The binder covered two main patches on its target, a PadR-family transcription regulator domain protein from Streptosporangiales. One lay where a loop ran into a helix and offered proline, glycine and tyrosine beside an arginine and a serine. The other combined a proline-rich stretch near the N-terminus with largely nonpolar helical surface from later in the chain.

Target sequence: MMMDDDLRLPPHPPLAPRVRRGDVRVALLRLLLEEPRNGYQMIEEISRRSGGVWRPSPGSVYPALQQMEDEGLVEGEESGGSRTYRLTGEGRRHADERAEPWDEVARSLPEDRHELRLLWAQLGEAFVHLTHVAGDRQVAEAKKLLRSTRQEMFRILSEG

Starting binder, 72 residues long: GIDLTKFSLRELIEMYNAVSRQYEAVYARSEARHISGEATDESIEEDDDALDRLLMEMIELLFAMLDKILSQ

In silico complex, binder last:
Amino acid sequence: MMMDDDLRLPPHPPLAPRVRRGDVRVALLRLLLEEPRNGYQMIEEISRRSGGVWRPSPGSVYPALQQMEDEGLVEGEESGGSRTYRLTGEGRRHADERAEPWDEVARSLPEDRHELRLLWAQLGEAFVHLTHVAGDRQVAEAKKLLRSTRQEMFRILSEG
Amino acid sequence: GIDLTKFSLRELIEMYNAVSRQYEAVYARSEARHISGEATDESIEEDDDALDRLLMEMIELLFAMLDKILSQ
């Protein structure tokens, strides 16, 4: 068996591009409407709910939390080396008002094009994994599937 | 940019893992600066730009690995 530590599967990358701080603000308020959370928990929850498509940077999350705290929408409490945030009464009203359809809420969520990119990257990661554990026959069948899929995607694009 | 077609699948995987470790190190450093109150406008911009660059490198490497698999 040719298993080599140098060919171990890579960690799953965050595959979504960074979003602007305004876009993340609404997501944070909605998560805090459910329960108090620290910054790490909110980042992980956004990533989980987006299927890994969106993992906001610390530079988008923490300044937004600070600004919302300065605006009186959230409050933080230090405990055990982390800061837990919760909505104030004004913050709860803000979270309940939902932004207009064309505003920041829509921009803070993954679009269908980001989901397509995620699916492609996940497929690629699955095939890299397969090269570590599959026999020659399975690899040949996987190559055939990939070639067919690629050809079909080009056909779809050419019909436009 | 580096011509990724010159590297073997094994080399591309190793490069991906190296870039991924850099990404997570920058991410952790950025978060630590925010939590400690040491983040500045300059460090925030630097860290976010680095995260963006490293993410794009990982995506490029992932697609190069796919191309390598499909070309053989």

The binder's first helix presented E24, Y27, S30, E31 and H34 to the target segment from R55 to P63. Its second helix began over the same patch and ran on toward target W120 and G124. All structures and binding effects described here were computed, and none was tested by experiment.

The first mutant, E31L, replaced a glutamate that rested on target P58 and Y62 and hydrogen-bonded to the latter. It was predicted to be strongly beneficial and became the best design so far. Leucine gave up the hydrogen bond but kept both neighbors and added target Y40. These rings probably suited a hydrocarbon side chain better than a carboxylate, which is costly to strip of water.

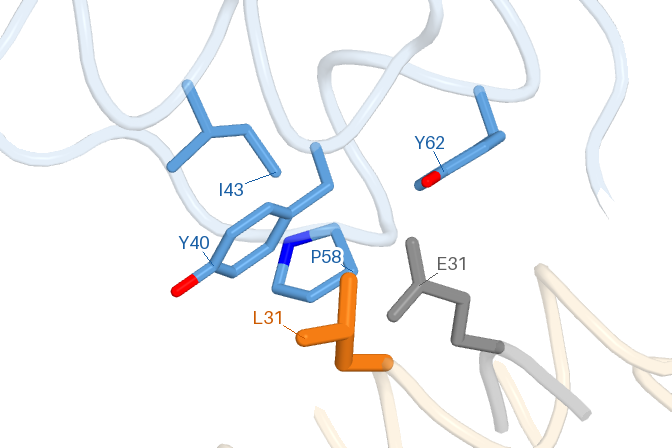
The E31L site with target Y40, I43, P58 and Y62, showing the old side chain in gray, the new one in orange and target residues in blue. The close-ups each come from a single predicted structure, whose polar contacts are dashed; the discussion ignores those that don't recur across predictions.

On that background, D48H and I59L were made together in the second helix, where the aspartate hydrogen-bonded to target S57 and the isoleucine touched target R117. This mutant was far less likely to bind, by the model, and was dropped. No reliable bound arrangement emerged. Loss of the serine bond was a plausible cause, but the two mutations could not be separated.

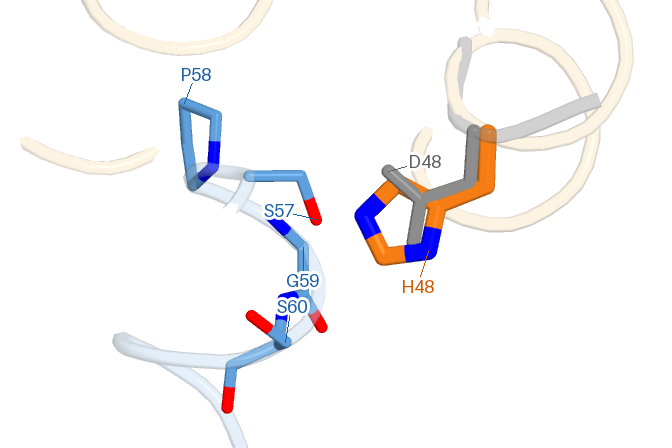
D48H laid onto the earlier design's pose, near target S57, P58, G59 and S60.

F63E put an acid in place of a second-helix ring that lay against target L9, H12 and W120. The mutation was predicted to be neutral and was not kept. The binder shifted, the glutamate formed a salt bridge with target R117, and binder N17 hydrogen-bonded to the backbone of target D6. New polar contacts may have offset the lost aromatic packing.

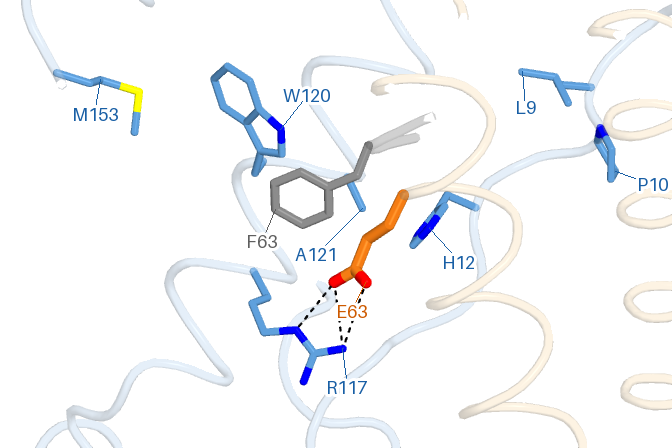
F63E among target L9, H12, R117 and W120.

The next mutant combined S30E, at a serine touching target P58, with L55F, at a second-helix leucine touching target L118. It underperformed in silico and was set aside. Yet the glutamate kept P58 and bonded to the backbone of target G59, while the phenylalanine spread over target P14, L15, H114 and L118. These added contacts did not explain the decline.

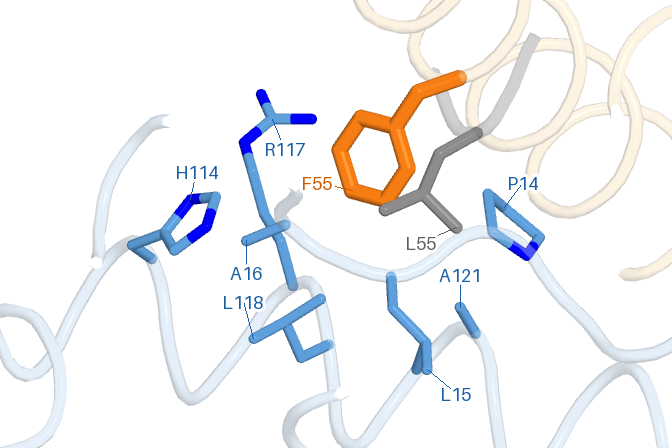
L55F with target P14, L15, H114 and L118.

M56R exchanged a second-helix methionine lying against target H12 for arginine. By the score it was about equal to the best design so far, which stayed in place. The binder moved and the arginine found no lasting partner, suggesting that the methionine's contact had contributed little.

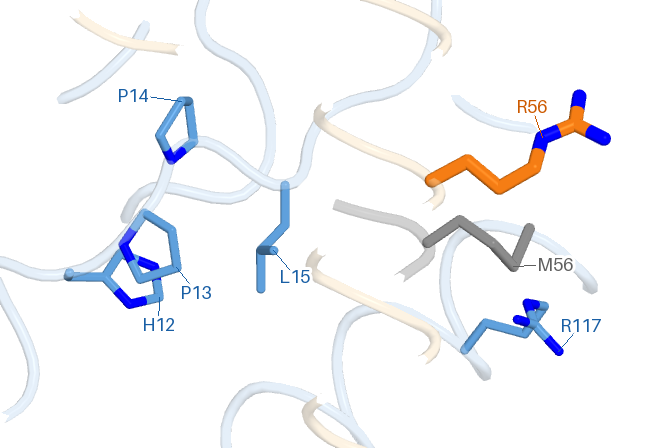
M56R near target H12, P13, P14 and L15.

E24D shortened a glutamate that formed a salt bridge with target R55, and in the same mutant L62K replaced a second-helix leucine seated on target W120, A121 and G124. The pair was predicted to destabilize the complex and was rejected. The binder changed position, and neither new residue held a steady contact. Aspartate may have fallen short of the arginine, or lysine may have been ill suited to nonpolar surroundings, or both.

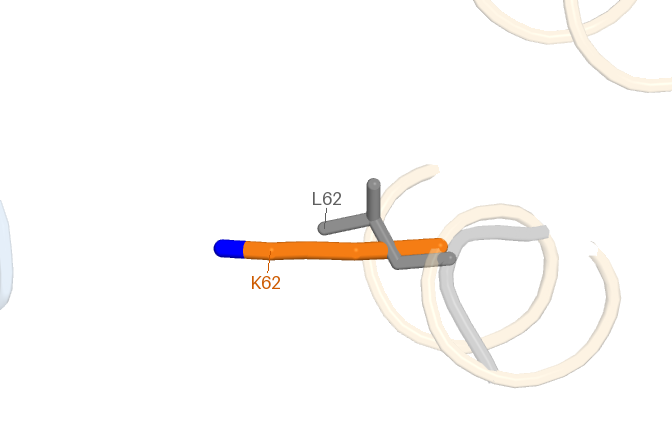
L62K with the old binder laid onto the new pose and no target residue near enough to draw.

I44W enlarged an isoleucine that sat on target G59, near the start of the binder's second helix. It was predicted to be strongly deleterious and went no further. Tryptophan still touched G59, hydrogen-bonded to its backbone and reached target P63. The contacts gave no clear explanation, although so large a ring may have been hard to accommodate close to the target backbone.

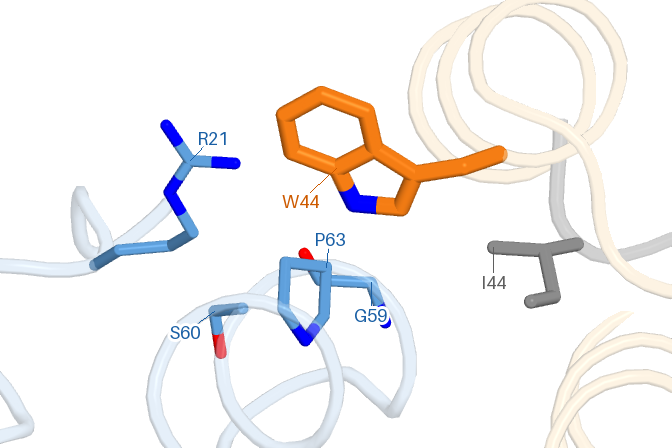
I44W beside target R21, G59, S60 and P63.

H34V altered a first-helix histidine that spanned target P58, G59, Y62 and P63. Far inferior by the score, this mutant was discarded. Valine retained P58 and Y62 but lost G59 and P63. Its short, branched side chain probably could not cover the surface as the flat imidazole had, and valine also tends to be less comfortable in helices.

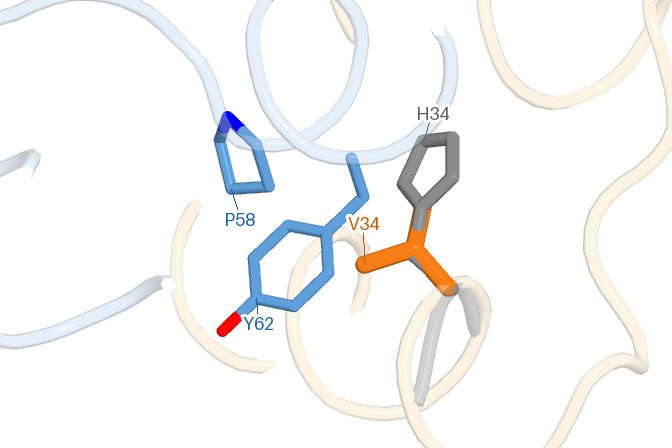
H34V with target P58 and Y62, the old binder laid onto the new pose.

D48Y changed only the aspartate that hydrogen-bonded to target S57. The model rated this mutant much less likely to bind, so the aspartate stayed. The binder could not be placed with confidence. Together with the earlier mutant containing D48H, this suggested that the site favored a small hydrogen-bond acceptor over a ring.

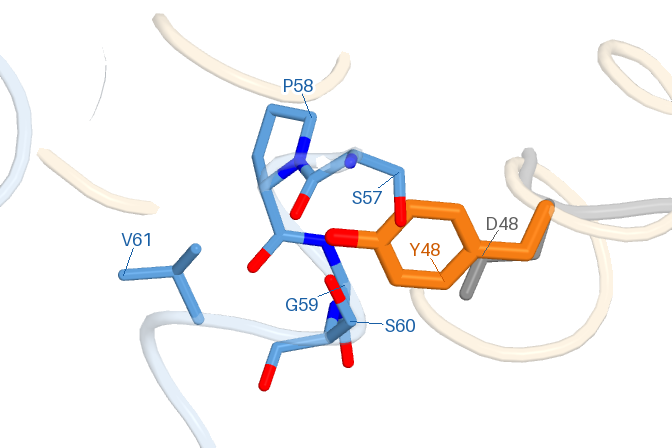
D48Y laid onto the earlier design's pose, alongside target S57 through V61.

E24I substituted a hydrocarbon for the glutamate paired with target R55. It underperformed by a wide margin in silico and was abandoned. The bound geometry was too uncertain to assign contacts. Isoleucine cannot form a salt bridge and aspartate had not held one, so both charge and reach probably mattered here.

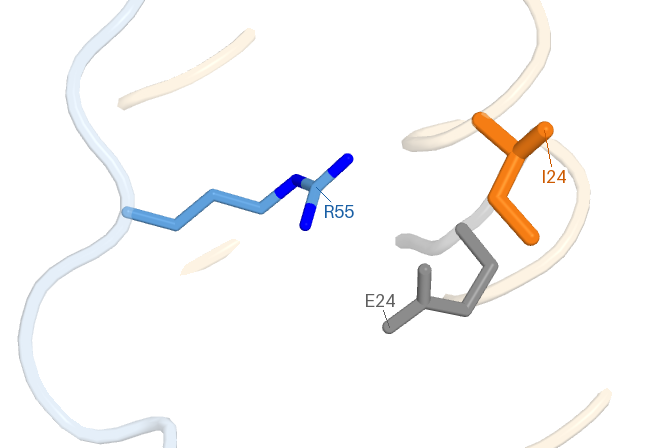
E24I and target R55.

L62W introduced a large aromatic ring where leucine had rested on target W120, A121 and G124. It was predicted to stabilize the complex and joined E31L in the best design so far. The tryptophan took different partners, lying against target P11, H12, P13 and V128 and hydrogen-bonding to the backbone of P10. Elsewhere, binder R10 reached target L7, binder I59 moved from target R117 to P13, and binder D67 paired with target R150. The indole likely helped by offering the proline-rich loop both a broad face and a hydrogen-bond donor.

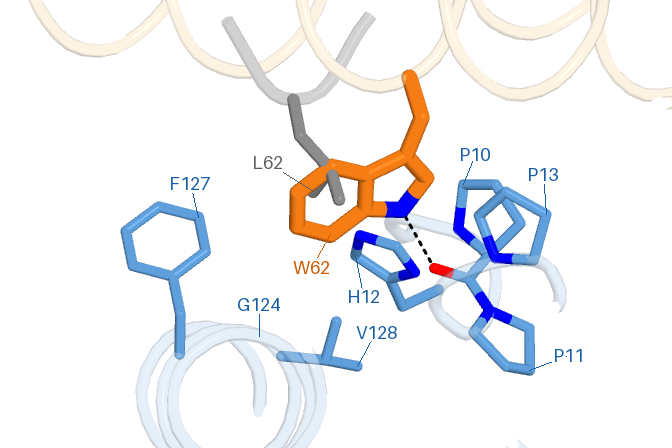
L62W with target P10 through P13, G124 and V128.

In this new background, Y27I replaced a first-helix tyrosine that lay on target R55 and P58 and hydrogen-bonded to the backbone of P56. The mutation was predicted to be highly deleterious and was not retained. Isoleucine only grazed R55 and P58 and made no hydrogen bond, so it apparently lacked both the reach and the polar tip that the site used.

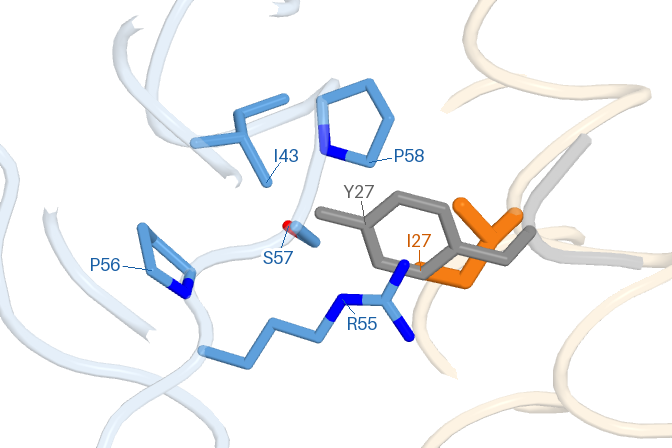
Y27I near target I43 and R55 through P58.

Y27H put a smaller ring in place of the same tyrosine, with its contacts to target R55, P56 and P58. It was inferior by the score, and tyrosine remained. Histidine preserved those contacts, including the backbone bond, and added target I43, while binder W62 lost target V128 and binder D67 lost target R150. A hydrogen bond alone seemed insufficient, perhaps because the shorter ring changed how the binder sat.

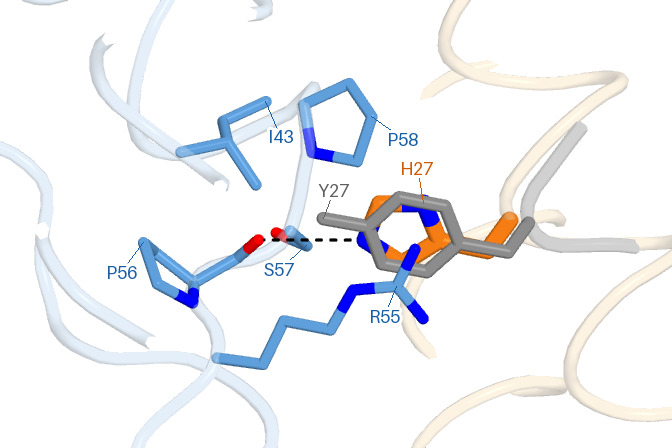
Y27H with target I43, R55, P56 and P58.

L51A trimmed a second-helix leucine that only brushed target S57 and P58. The mutant was predicted to destabilize the complex and was passed over. Alanine made no persistent contact, and nearby binder D48 lost its bond to target S57 and touched target R18. The leucine's bulk may therefore have helped to position the aspartate.

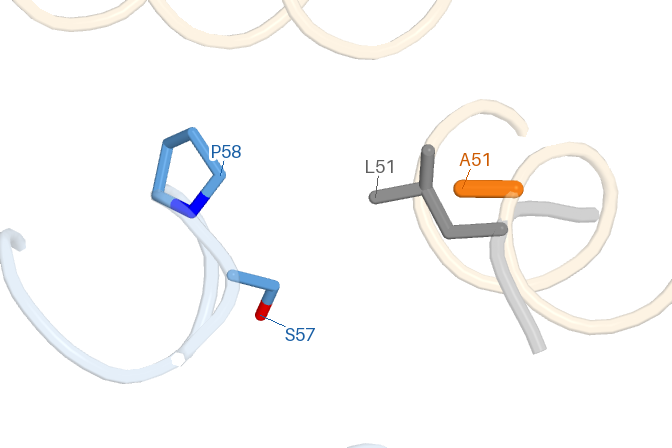
L51A next to target S57 and P58.

Y27W enlarged the ring that rested on target R55 and P58 and bonded to P56. It underperformed the best design so far in silico and was dropped. Tryptophan covered target Y40, I43, R55 and P58 but lacked the backbone hydrogen bond. Across the substitutions at this position, tyrosine appeared to combine length, a flat ring and a donor most effectively.

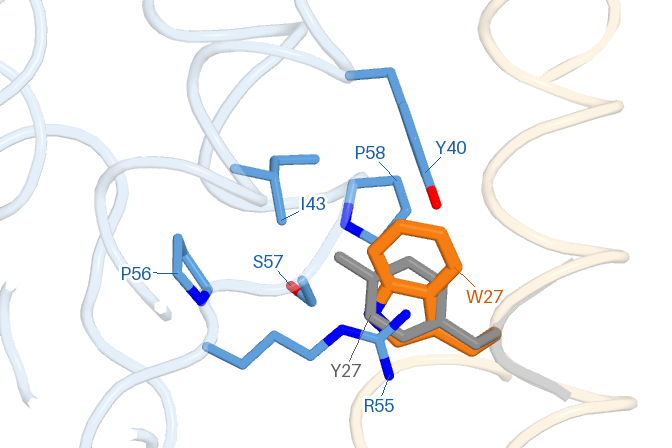
Y27W among target Y40, I43, R55, P56 and P58.

L31K placed a positive charge where leucine nestled among target Y40, P58 and Y62. By the model, binding became far less likely, and leucine was kept. Lysine touched Y40 and P58 but lost Y62. With both an acid and a base faring much worse than leucine, the site's preference was probably for nonpolar character.

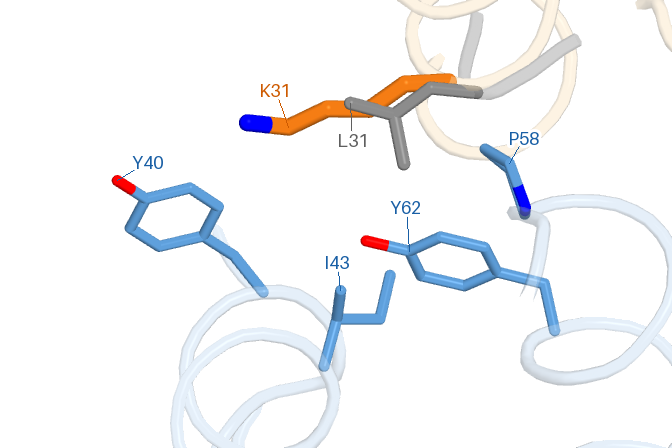
L31K with target Y40, I43, P58 and Y62.

M56L changed a methionine that now touched target P17. The predicted effect was neutral, and the mutation was not adopted. Leucine had no stable contact with the target, much like arginine before it, which again suggested a peripheral position.

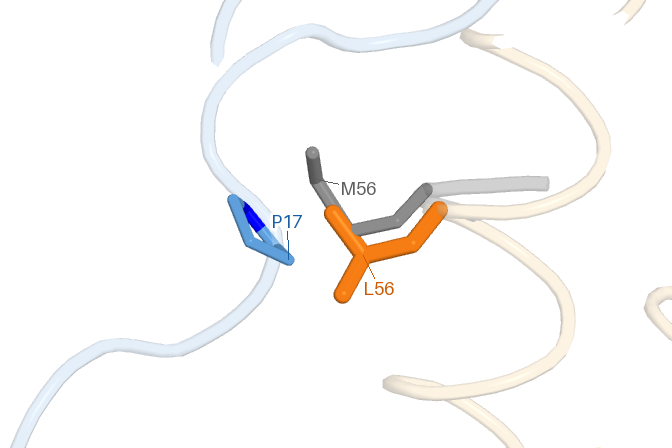
M56L and target P17.

L51I and L66W were combined in the second helix, where the former leucine skimmed target S57 and P58 and the latter lay on target W120 and F127. The mutant outperformed the best design so far in silico, and both mutations were kept. Isoleucine maintained the same light touch, while tryptophan settled on target G124. Binder L9 gained target L7 and binder Y23 hydrogen-bonded to target R55, although binder I44, D67 and L70 lost their respective contacts with target G59, R150 and R147. The gain may have come from this wider rearrangement, and neither mutation could be credited alone.

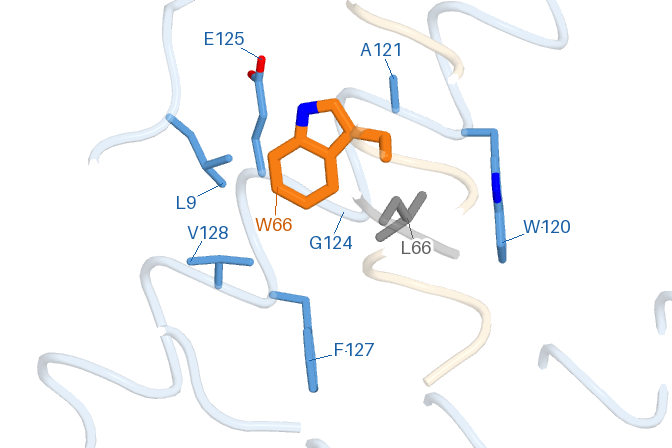
L66W with target W120, G124, F127 and V128.

The best design overall carried E31L, L51I, L62W and L66W, and its confidently modeled complex was far superior to that of the starting binder by the score.

Final sequence: GIDLTKFSLRELIEMYNAVSRQYEAVYARSLARHISGEATDESIEEDDDAIDRLLMEMIELWFAMWDKILSQ

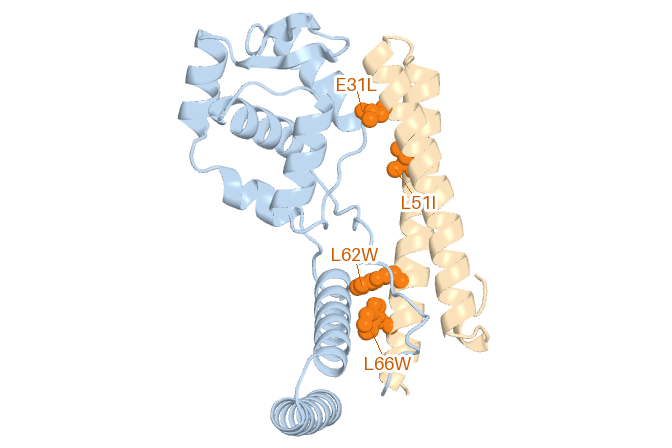
The whole final complex, with the target in pale blue, the binder in pale orange and side chains that differ from the start as orange spheres.

Around target R55 to P63, the predictions favored a closely fitted set of binder side chains: a long acid at 24 for target R55, tyrosine at 27 for target P58 and the P56 backbone, a nonpolar leucine at 31 for target Y40 and Y62, histidine at 34 across target G59 and P63, and aspartate at 48 for target S57, apparently supported by leucine or isoleucine at 51. At the other patch they favored tryptophan at binder 62 against target P11 to P13, while tryptophan at 66 was supported only in company with L51I. Binder positions 56 and 63 tolerated the substitutions tried. The predictions argued against charge at 31, rings at 48, tryptophan at 44, short branched residues at 24, 27 and 34, alanine at 51 and, less certainly, lysine at 62.